Nanobody mutations against an archaeal Roadblock/LAMTOR2 domain

A leucine on one of the target's helices lies beneath three nonpolar side chains of the starting nanobody. The target is a Roadblock/LAMTOR2 domain-containing protein from Candidatus Thorarchaeota. All structures and outcomes here come from computation, and none from experiment.

Target sequence: MDATIDNEWRMLYANNPKIQAFAVLKDGEVIWVTENFHGLVDSASDLAEATTSMREKIEINSVAYKRVASSPETLIATADNNQGHLLMALVEGSIWVVAWATHDSIPELTVLDLSKTAVQLIHRL

Starting nanobody: QVQLQESGGGLVQAGGSLRLSCAASGSIGRIYFMGWYRQAPGKQREFVAISYGSGTFYAGSVKGRFTISRDNAKNTVYLQMNSLEPEDTAVYYCNVFTGKGDYWGQGTQVTVSA

Numbering runs sequentially along each chain, without antibody conventions. Each variant is built on, and compared with, the best design so far. Mutated residues always belong to the nanobody, and the residues they touch belong to the target.

1. In CDR3, Phe97 packs against target Lys116 and Val119, and the Gly99 backbone hydrogen-bonds to Gln120. Do phenylalanine 97 to arginine and glycine 99 to leucine gain affinity? No, predicted affinity falls sharply. No reliable pose emerges, though a positive charge beside Lys116 is a plausible liability.

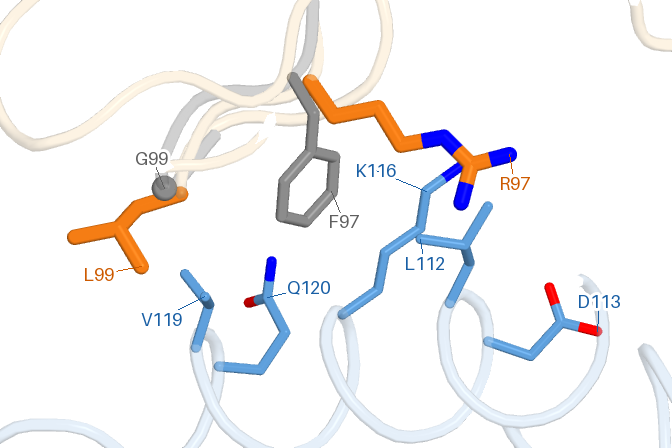
Phenylalanine 97 to arginine and glycine 99 to leucine, overlaid on the earlier pose near target Lys116, Val119 and Gln120, with old side chains gray, new ones orange and target residues blue. In every panel, a dashed line is a polar contact in that particular model; a bond that most other predictions lack is treated as absent in the text.

2. Phe33 in CDR1 rests on target Leu112, Ser115 and Lys116. What's the verdict on phenylalanine 33 to tryptophan? Unfavourable, with weaker predicted binding. The complex cannot be modelled with confidence, and the larger ring may crowd the helix.

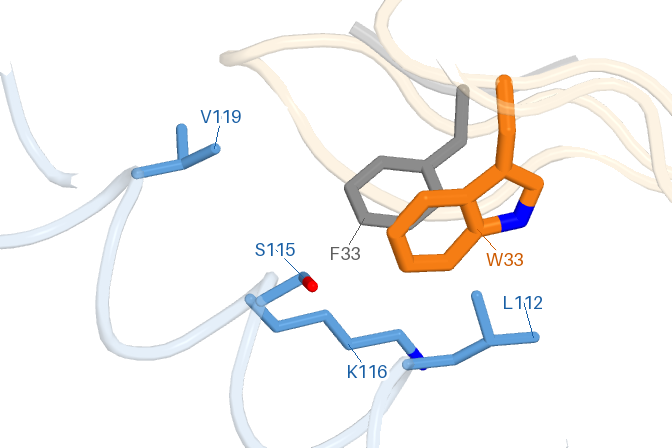
Phenylalanine 33 to tryptophan, beside target Leu112, Ser115 and Lys116.

3. Tyr52 in CDR2 lies against target Glu73, Thr74 and Ser115, while Thr98 in CDR3 grazes Gln120. Is binding preserved, improved or reduced following tyrosine 52 to arginine and threonine 98 to isoleucine? Reduced, the prediction says. The pose is uncertain, but losing the ring at 52 may matter more than changing peripheral Thr98.

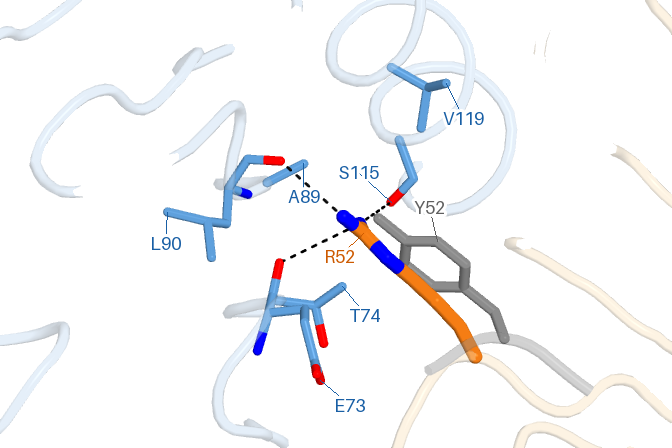
Tyrosine 52 to arginine, near target Glu73, Thr74 and Ser115.

4. Ile28 in CDR1 has no stable contact with the target. Is isoleucine 28 to leucine a gain-of-affinity substitution? No, computed affinity is essentially unchanged. Leucine also stays clear of the target, so the starting design remains the best so far.

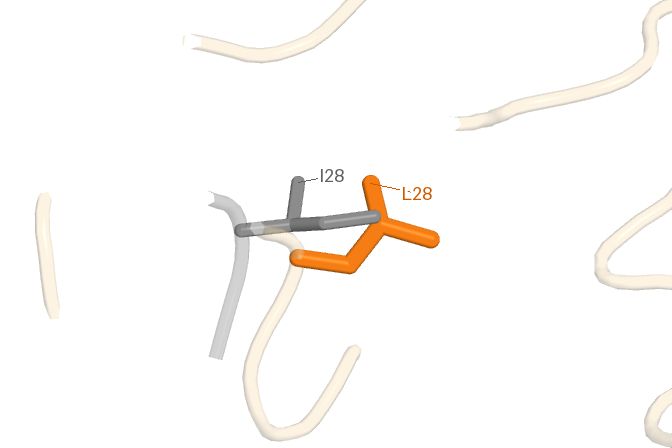
Isoleucine 28 to leucine, with no target residue close enough to draw.

5. Gly53 in CDR2 brushes target Glu73. In CDR3, Gly101 makes no lasting contact and Asp102 forms a salt bridge with Lys116. What's the verdict on glycine 53 to alanine, glycine 101 to glutamate and aspartate 102 to glutamate? Very unfavourable, with far weaker predicted binding. No dependable pose is available to explain it, although replacing two glycines could strain the loops.

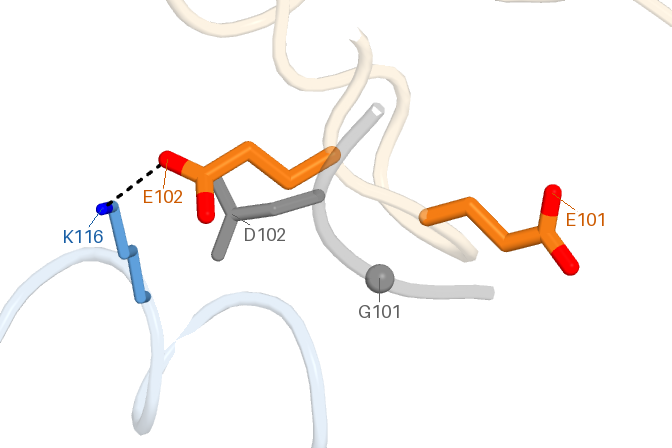
Glycine 101 to glutamate and aspartate 102 to glutamate, with target Lys116.

6. Phe33 covers target Leu112, Ser115 and Lys116, and Gly99 bonds to Gln120 through its backbone. How does binding fare following phenylalanine 33 to leucine and glycine 99 to arginine? It is predicted to improve greatly, and both mutations are kept. Leu33 only skims Leu112 and Lys116, and the nanobody's Tyr52 leaves Glu73. Arg99 retains the Gln120 bond, packs on Ile122 and hydrogen-bonds to the backbones of Val119 and Ile122. Carbonyls at a helix end suit a positive side chain, which may outweigh the nearby like charge of target Arg124, though neither mutation is tested alone here.

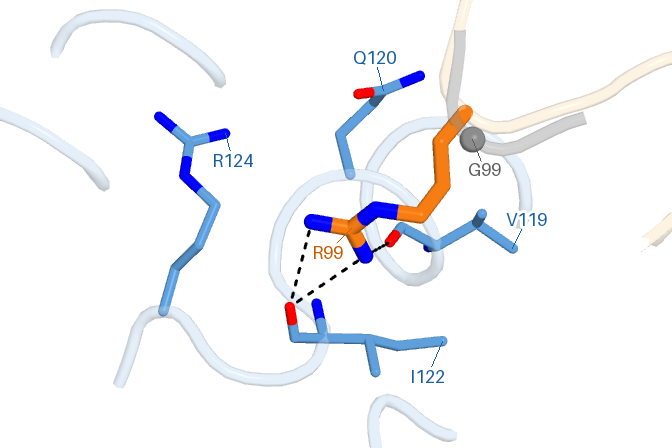
Glycine 99 to arginine, among target Val119, Gln120, Ile122 and Arg124.

7. Tyr32 in CDR1 packs against target Val119 and Ile122. Does tyrosine 32 to arginine gain affinity? Yes, predicted affinity improves, and the mutation is carried forward. Arg32 hydrogen-bonds to the backbones of Leu90 and Val91, probably anchoring the loop to that strand. The nanobody's Leu33 settles onto Ser115 and Lys116, and its framework Phe47 reaches Glu108. The gain comes despite losing the Asp102 salt bridge and Arg99's bonds to Val119 and Gln120.

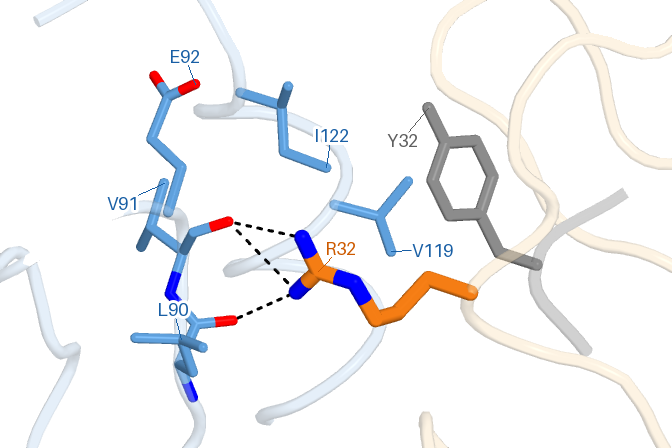
Tyrosine 32 to arginine, near target Leu90, Val91, Val119 and Ile122.

8. In CDR2, Ile50 touches target Leu112, and Phe57 covers Thr74, Ile76, Glu108 and Val111. Tyr52 now contacts Glu73, Thr74, Ser115 and Val119 and hydrogen-bonds to the Leu90 backbone. What's the verdict on isoleucine 50 to methionine, tyrosine 52 to phenylalanine and phenylalanine 57 to tyrosine? Favourable: modelled binding improves, and all three join the best design so far. Met50 stays on Leu112, Phe52 shifts onto Val111 and Leu112, and Tyr57 adds Ala69 and a hydrogen bond to Thr74. The nanobody's Ser54 and Gly55 gain contacts with Pro72 and Glu73, respectively. The rings seem better matched to their surroundings, but no single mutation can take the credit.

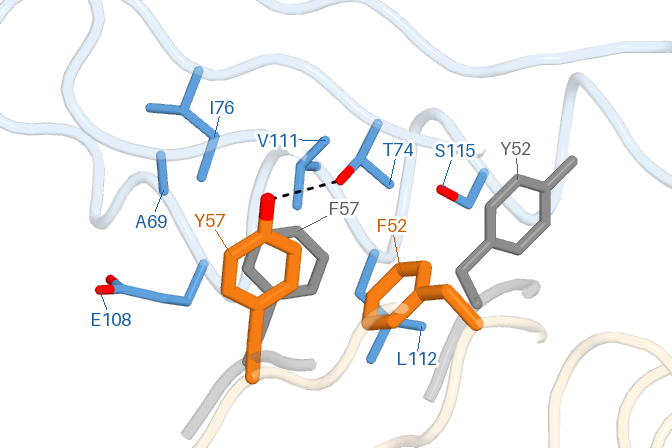
Tyrosine 52 to phenylalanine and phenylalanine 57 to tyrosine, with target Thr74, Ile76, Val111 and Leu112.

9. Leu33 now lies on target Ser115, Lys116 and Val119, and Phe97 on Lys116, Val119 and Gln120. Ser54 touches Pro72 and hydrogen-bonds to Glu73. Is binding preserved, improved or reduced following leucine 33 to alanine, serine 54 to glycine and phenylalanine 97 to tyrosine? Greatly reduced, by prediction. The pose is unreliable, but trimming two side chains presumably sacrifices packing and a hydrogen bond.

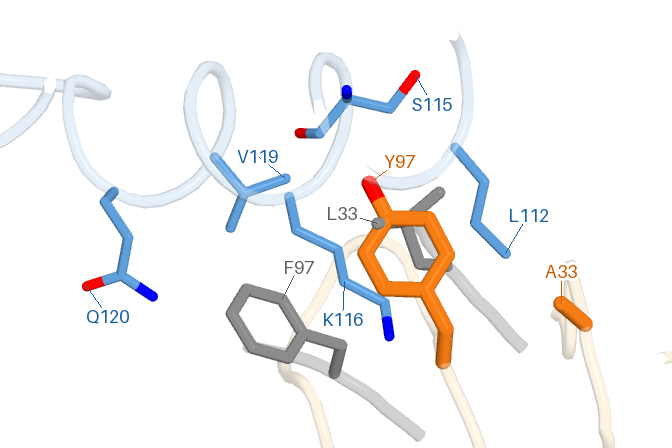
Leucine 33 to alanine and phenylalanine 97 to tyrosine, near target Ser115, Lys116, Val119 and Gln120.

10. Leu33 sits on the target helix, Phe52 spans Thr74, Val111, Leu112 and Ser115, and Tyr57 bonds to Thr74. Do leucine 33 to threonine, phenylalanine 52 to methionine and tyrosine 57 to phenylalanine raise affinity? No, expected affinity drops steeply. Without a trustworthy pose, the cost cannot be divided among them.

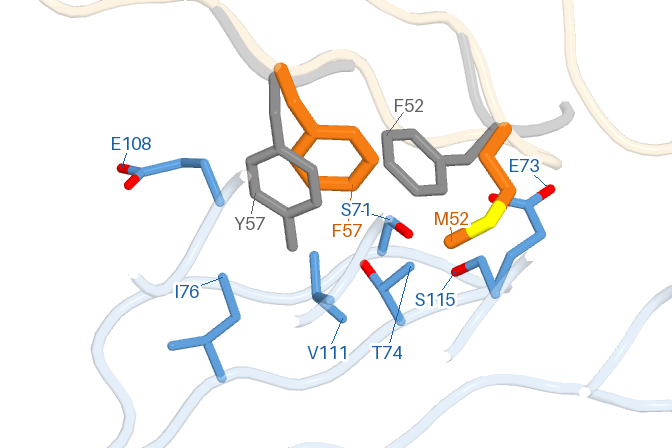
Phenylalanine 52 to methionine and tyrosine 57 to phenylalanine, overlaid on the earlier pose near target Thr74, Ile76 and Val111.

11. Phe52 and Tyr57 share target Thr74 and Val111, and Ser54 bonds to Glu73. What's the verdict on phenylalanine 52 to arginine, serine 54 to phenylalanine and tyrosine 57 to aspartate? Strongly unfavourable for predicted binding. No convincing pose results. Charges probably suit this largely nonpolar patch poorly, and Asp57 could repel target Glu108.

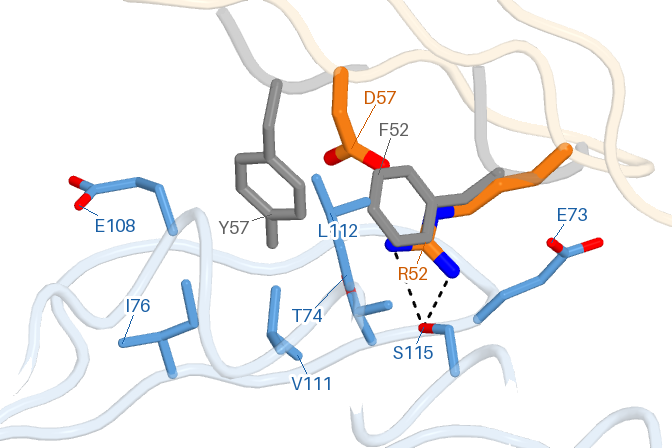
Phenylalanine 52 to arginine and tyrosine 57 to aspartate, near target Thr74, Glu108 and Val111.

12. Phe52 and Tyr57 cover the patch around target Val111, while Arg99 packs on Val119, Gln120 and Ile122 and bonds to the Ile122 backbone. What happens to binding following phenylalanine 52 to histidine, tyrosine 57 to phenylalanine and arginine 99 to valine? It is much reduced in the model. His52 hydrogen-bonds to Ser115 but leaves Val111 and Leu112, Phe57 loses Thr74, and Val99 touches only Ile122. The nanobody's Arg32 also releases Leu90, suggesting a broadly loosened interface.

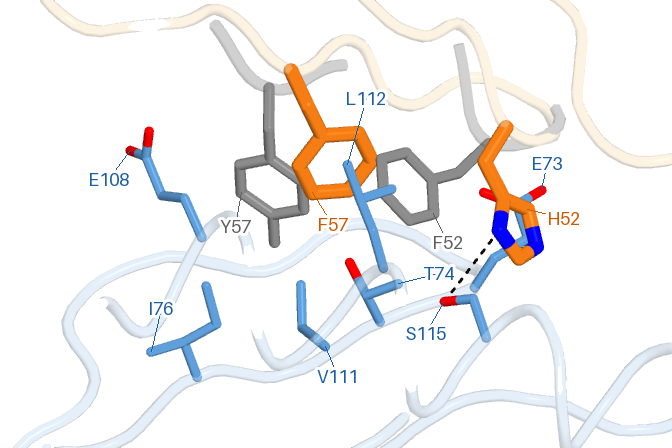
Phenylalanine 52 to histidine and tyrosine 57 to phenylalanine, with target Thr74, Val111, Leu112 and Ser115.

13. Tyr57 hydrogen-bonds to target Thr74, and Arg99 to the Ile122 backbone. Are tyrosine 57 to phenylalanine and arginine 99 to glycine a gain-of-affinity pair? No, computed affinity is far lower. Phe57 keeps only Thr74 and Val111, Gly99 hardly reaches the target, and the nanobody's Phe52 slips off Val111 and Leu112. Removing hydrogen bonds at both ends of the site likely unsettles the middle.

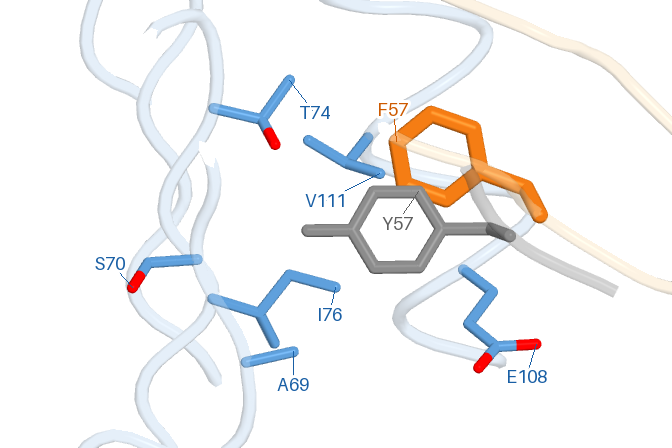
Tyrosine 57 to phenylalanine, near target Ala69, Thr74, Ile76 and Val111.

14. The Gly55 backbone bonds to target Glu73, Tyr57 reaches from Ala69 to Val111, and Phe97 rests on Lys116, Val119 and Gln120. What's the verdict on glycine 55 to threonine, tyrosine 57 to asparagine and phenylalanine 97 to histidine? Unfavourable, with much weaker predicted binding. Thr55 hydrogen-bonds to Ser71 and Glu73, Asn57 to the Glu108 backbone, and His97 to Gln120. Yet positions 52 and 57 both abandon Val111, so the new bonds apparently cannot replace nonpolar packing.

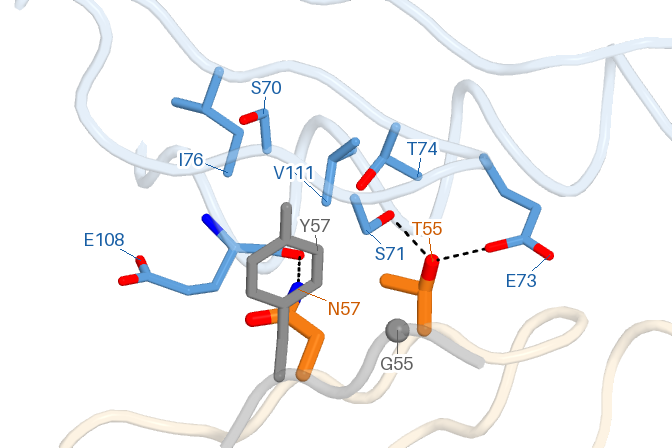
Glycine 55 to threonine and tyrosine 57 to asparagine, with target Ser71, Glu73, Thr74 and Glu108.

15. Arg99 lies along target Val119, Gln120 and Ile122, bonding to the last one's backbone. Is binding preserved, improved or reduced following arginine 99 to phenylalanine? Heavily reduced, as computed. Phe99 makes only glancing contact, and the nanobody's Gly55 loses its Glu73 bond. This lone mutation suggests that the position needs arginine's flexible reach and hydrogen-bond donors more than bulk.

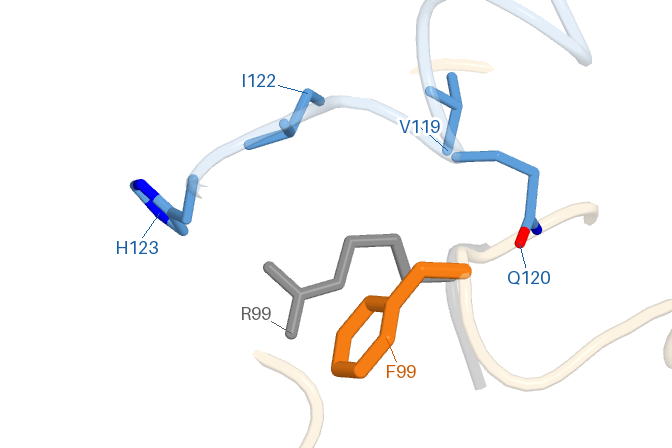
Arginine 99 to phenylalanine, beside target Val119, Gln120 and Ile122.

16. Ile28 still has no regular partner on the target. Does isoleucine 28 to leucine gain affinity in this background? No, predicted affinity stays about the same. Leu28 likewise forms no stable contact and is not kept.

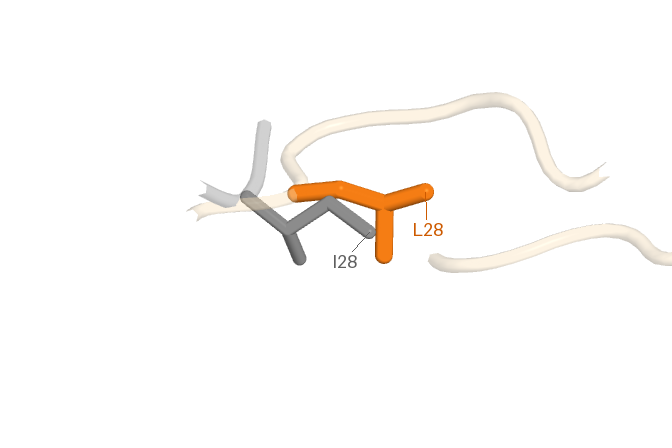
Isoleucine 28 to leucine, with no target residue within drawing range.

17. Met50 packs against target Leu112. What's the verdict on methionine 50 to arginine? Very unfavourable, with far weaker modelled binding. The pose becomes uncertain, probably because a charge is costly to bury against leucine.

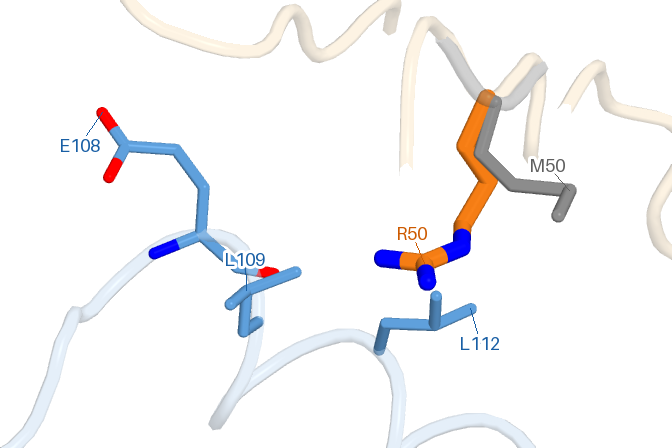
Methionine 50 to arginine, overlaid on the earlier pose near target Glu108, Leu109 and Leu112.

18. Arg32 bonds to the target backbone at Leu90 and Val91, Arg99 does so at Ile122, and Leu33 packs on Ser115, Lys116 and Val119. Is binding preserved, improved or reduced following arginine 32 to tyrosine, leucine 33 to phenylalanine and arginine 99 to glycine? Greatly reduced, by prediction. These positions regain their starting contacts and the Asp102 salt bridge returns, but both arginine anchors vanish and the nanobody's Phe52 leaves Val111 and Leu112. The CDR2 mutations evidently cannot make up the loss.

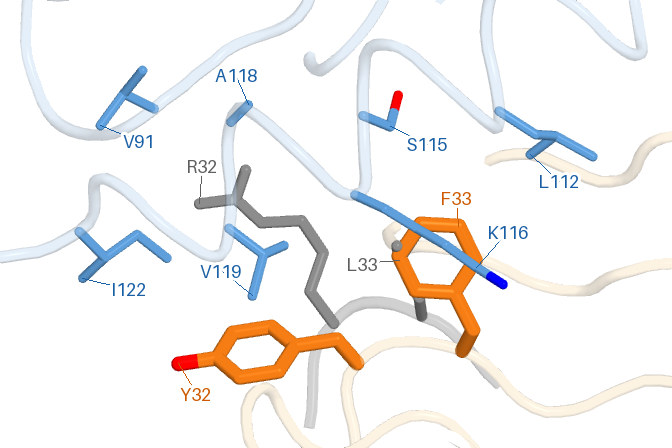
Arginine 32 to tyrosine and leucine 33 to phenylalanine, near target Val91, Leu112, Val119 and Ile122.

The best design overall is variant 8, carrying Arg32, Leu33, Met50, Phe52, Tyr57 and Arg99. Its interface is modelled with confidence, and it is predicted to bind far better than the start.

Final nanobody: QVQLQESGGGLVQAGGSLRLSCAASGSIGRIRLMGWYRQAPGKQREFVAMSFGSGTYYAGSVKGRFTISRDNAKNTVYLQMNSLEPEDTAVYYCNVFTRKGDYWGQGTQVTVSA

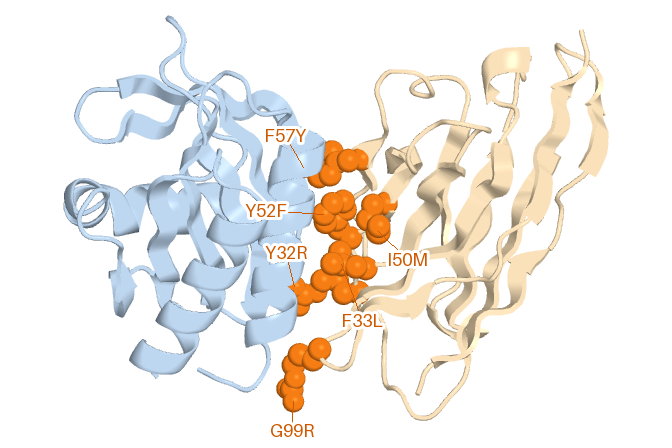
The final complex, with the target pale blue, the nanobody pale orange and side chains that differ from the start as orange spheres.

The predictions favor a nonpolar centre with hydrogen bonds around its rim. Binder Phe47, Met50 and Phe52 cover target Leu112, while Leu33 and Phe97 continue along the helix to Lys116 and Val119. Binder Tyr57 combines packing on Ile76 and Val111 with a bond to Thr74, and small Ser54 and Gly55 engage Glu73. The support for Arg32 and Arg99, which both bond to target backbone, is the most direct, since single mutations test each.

The predictions disfavor charge at binder position 50, tryptophan at 33 and phenylalanine at 99. Combined mutations also argue, less directly, against charged or small polar replacements for the rings at 52, 57 and 97. The salt bridge to target Lys116 appears dispensable, and extra hydrogen bonds seem a poor trade for packing on Val111 and Leu112.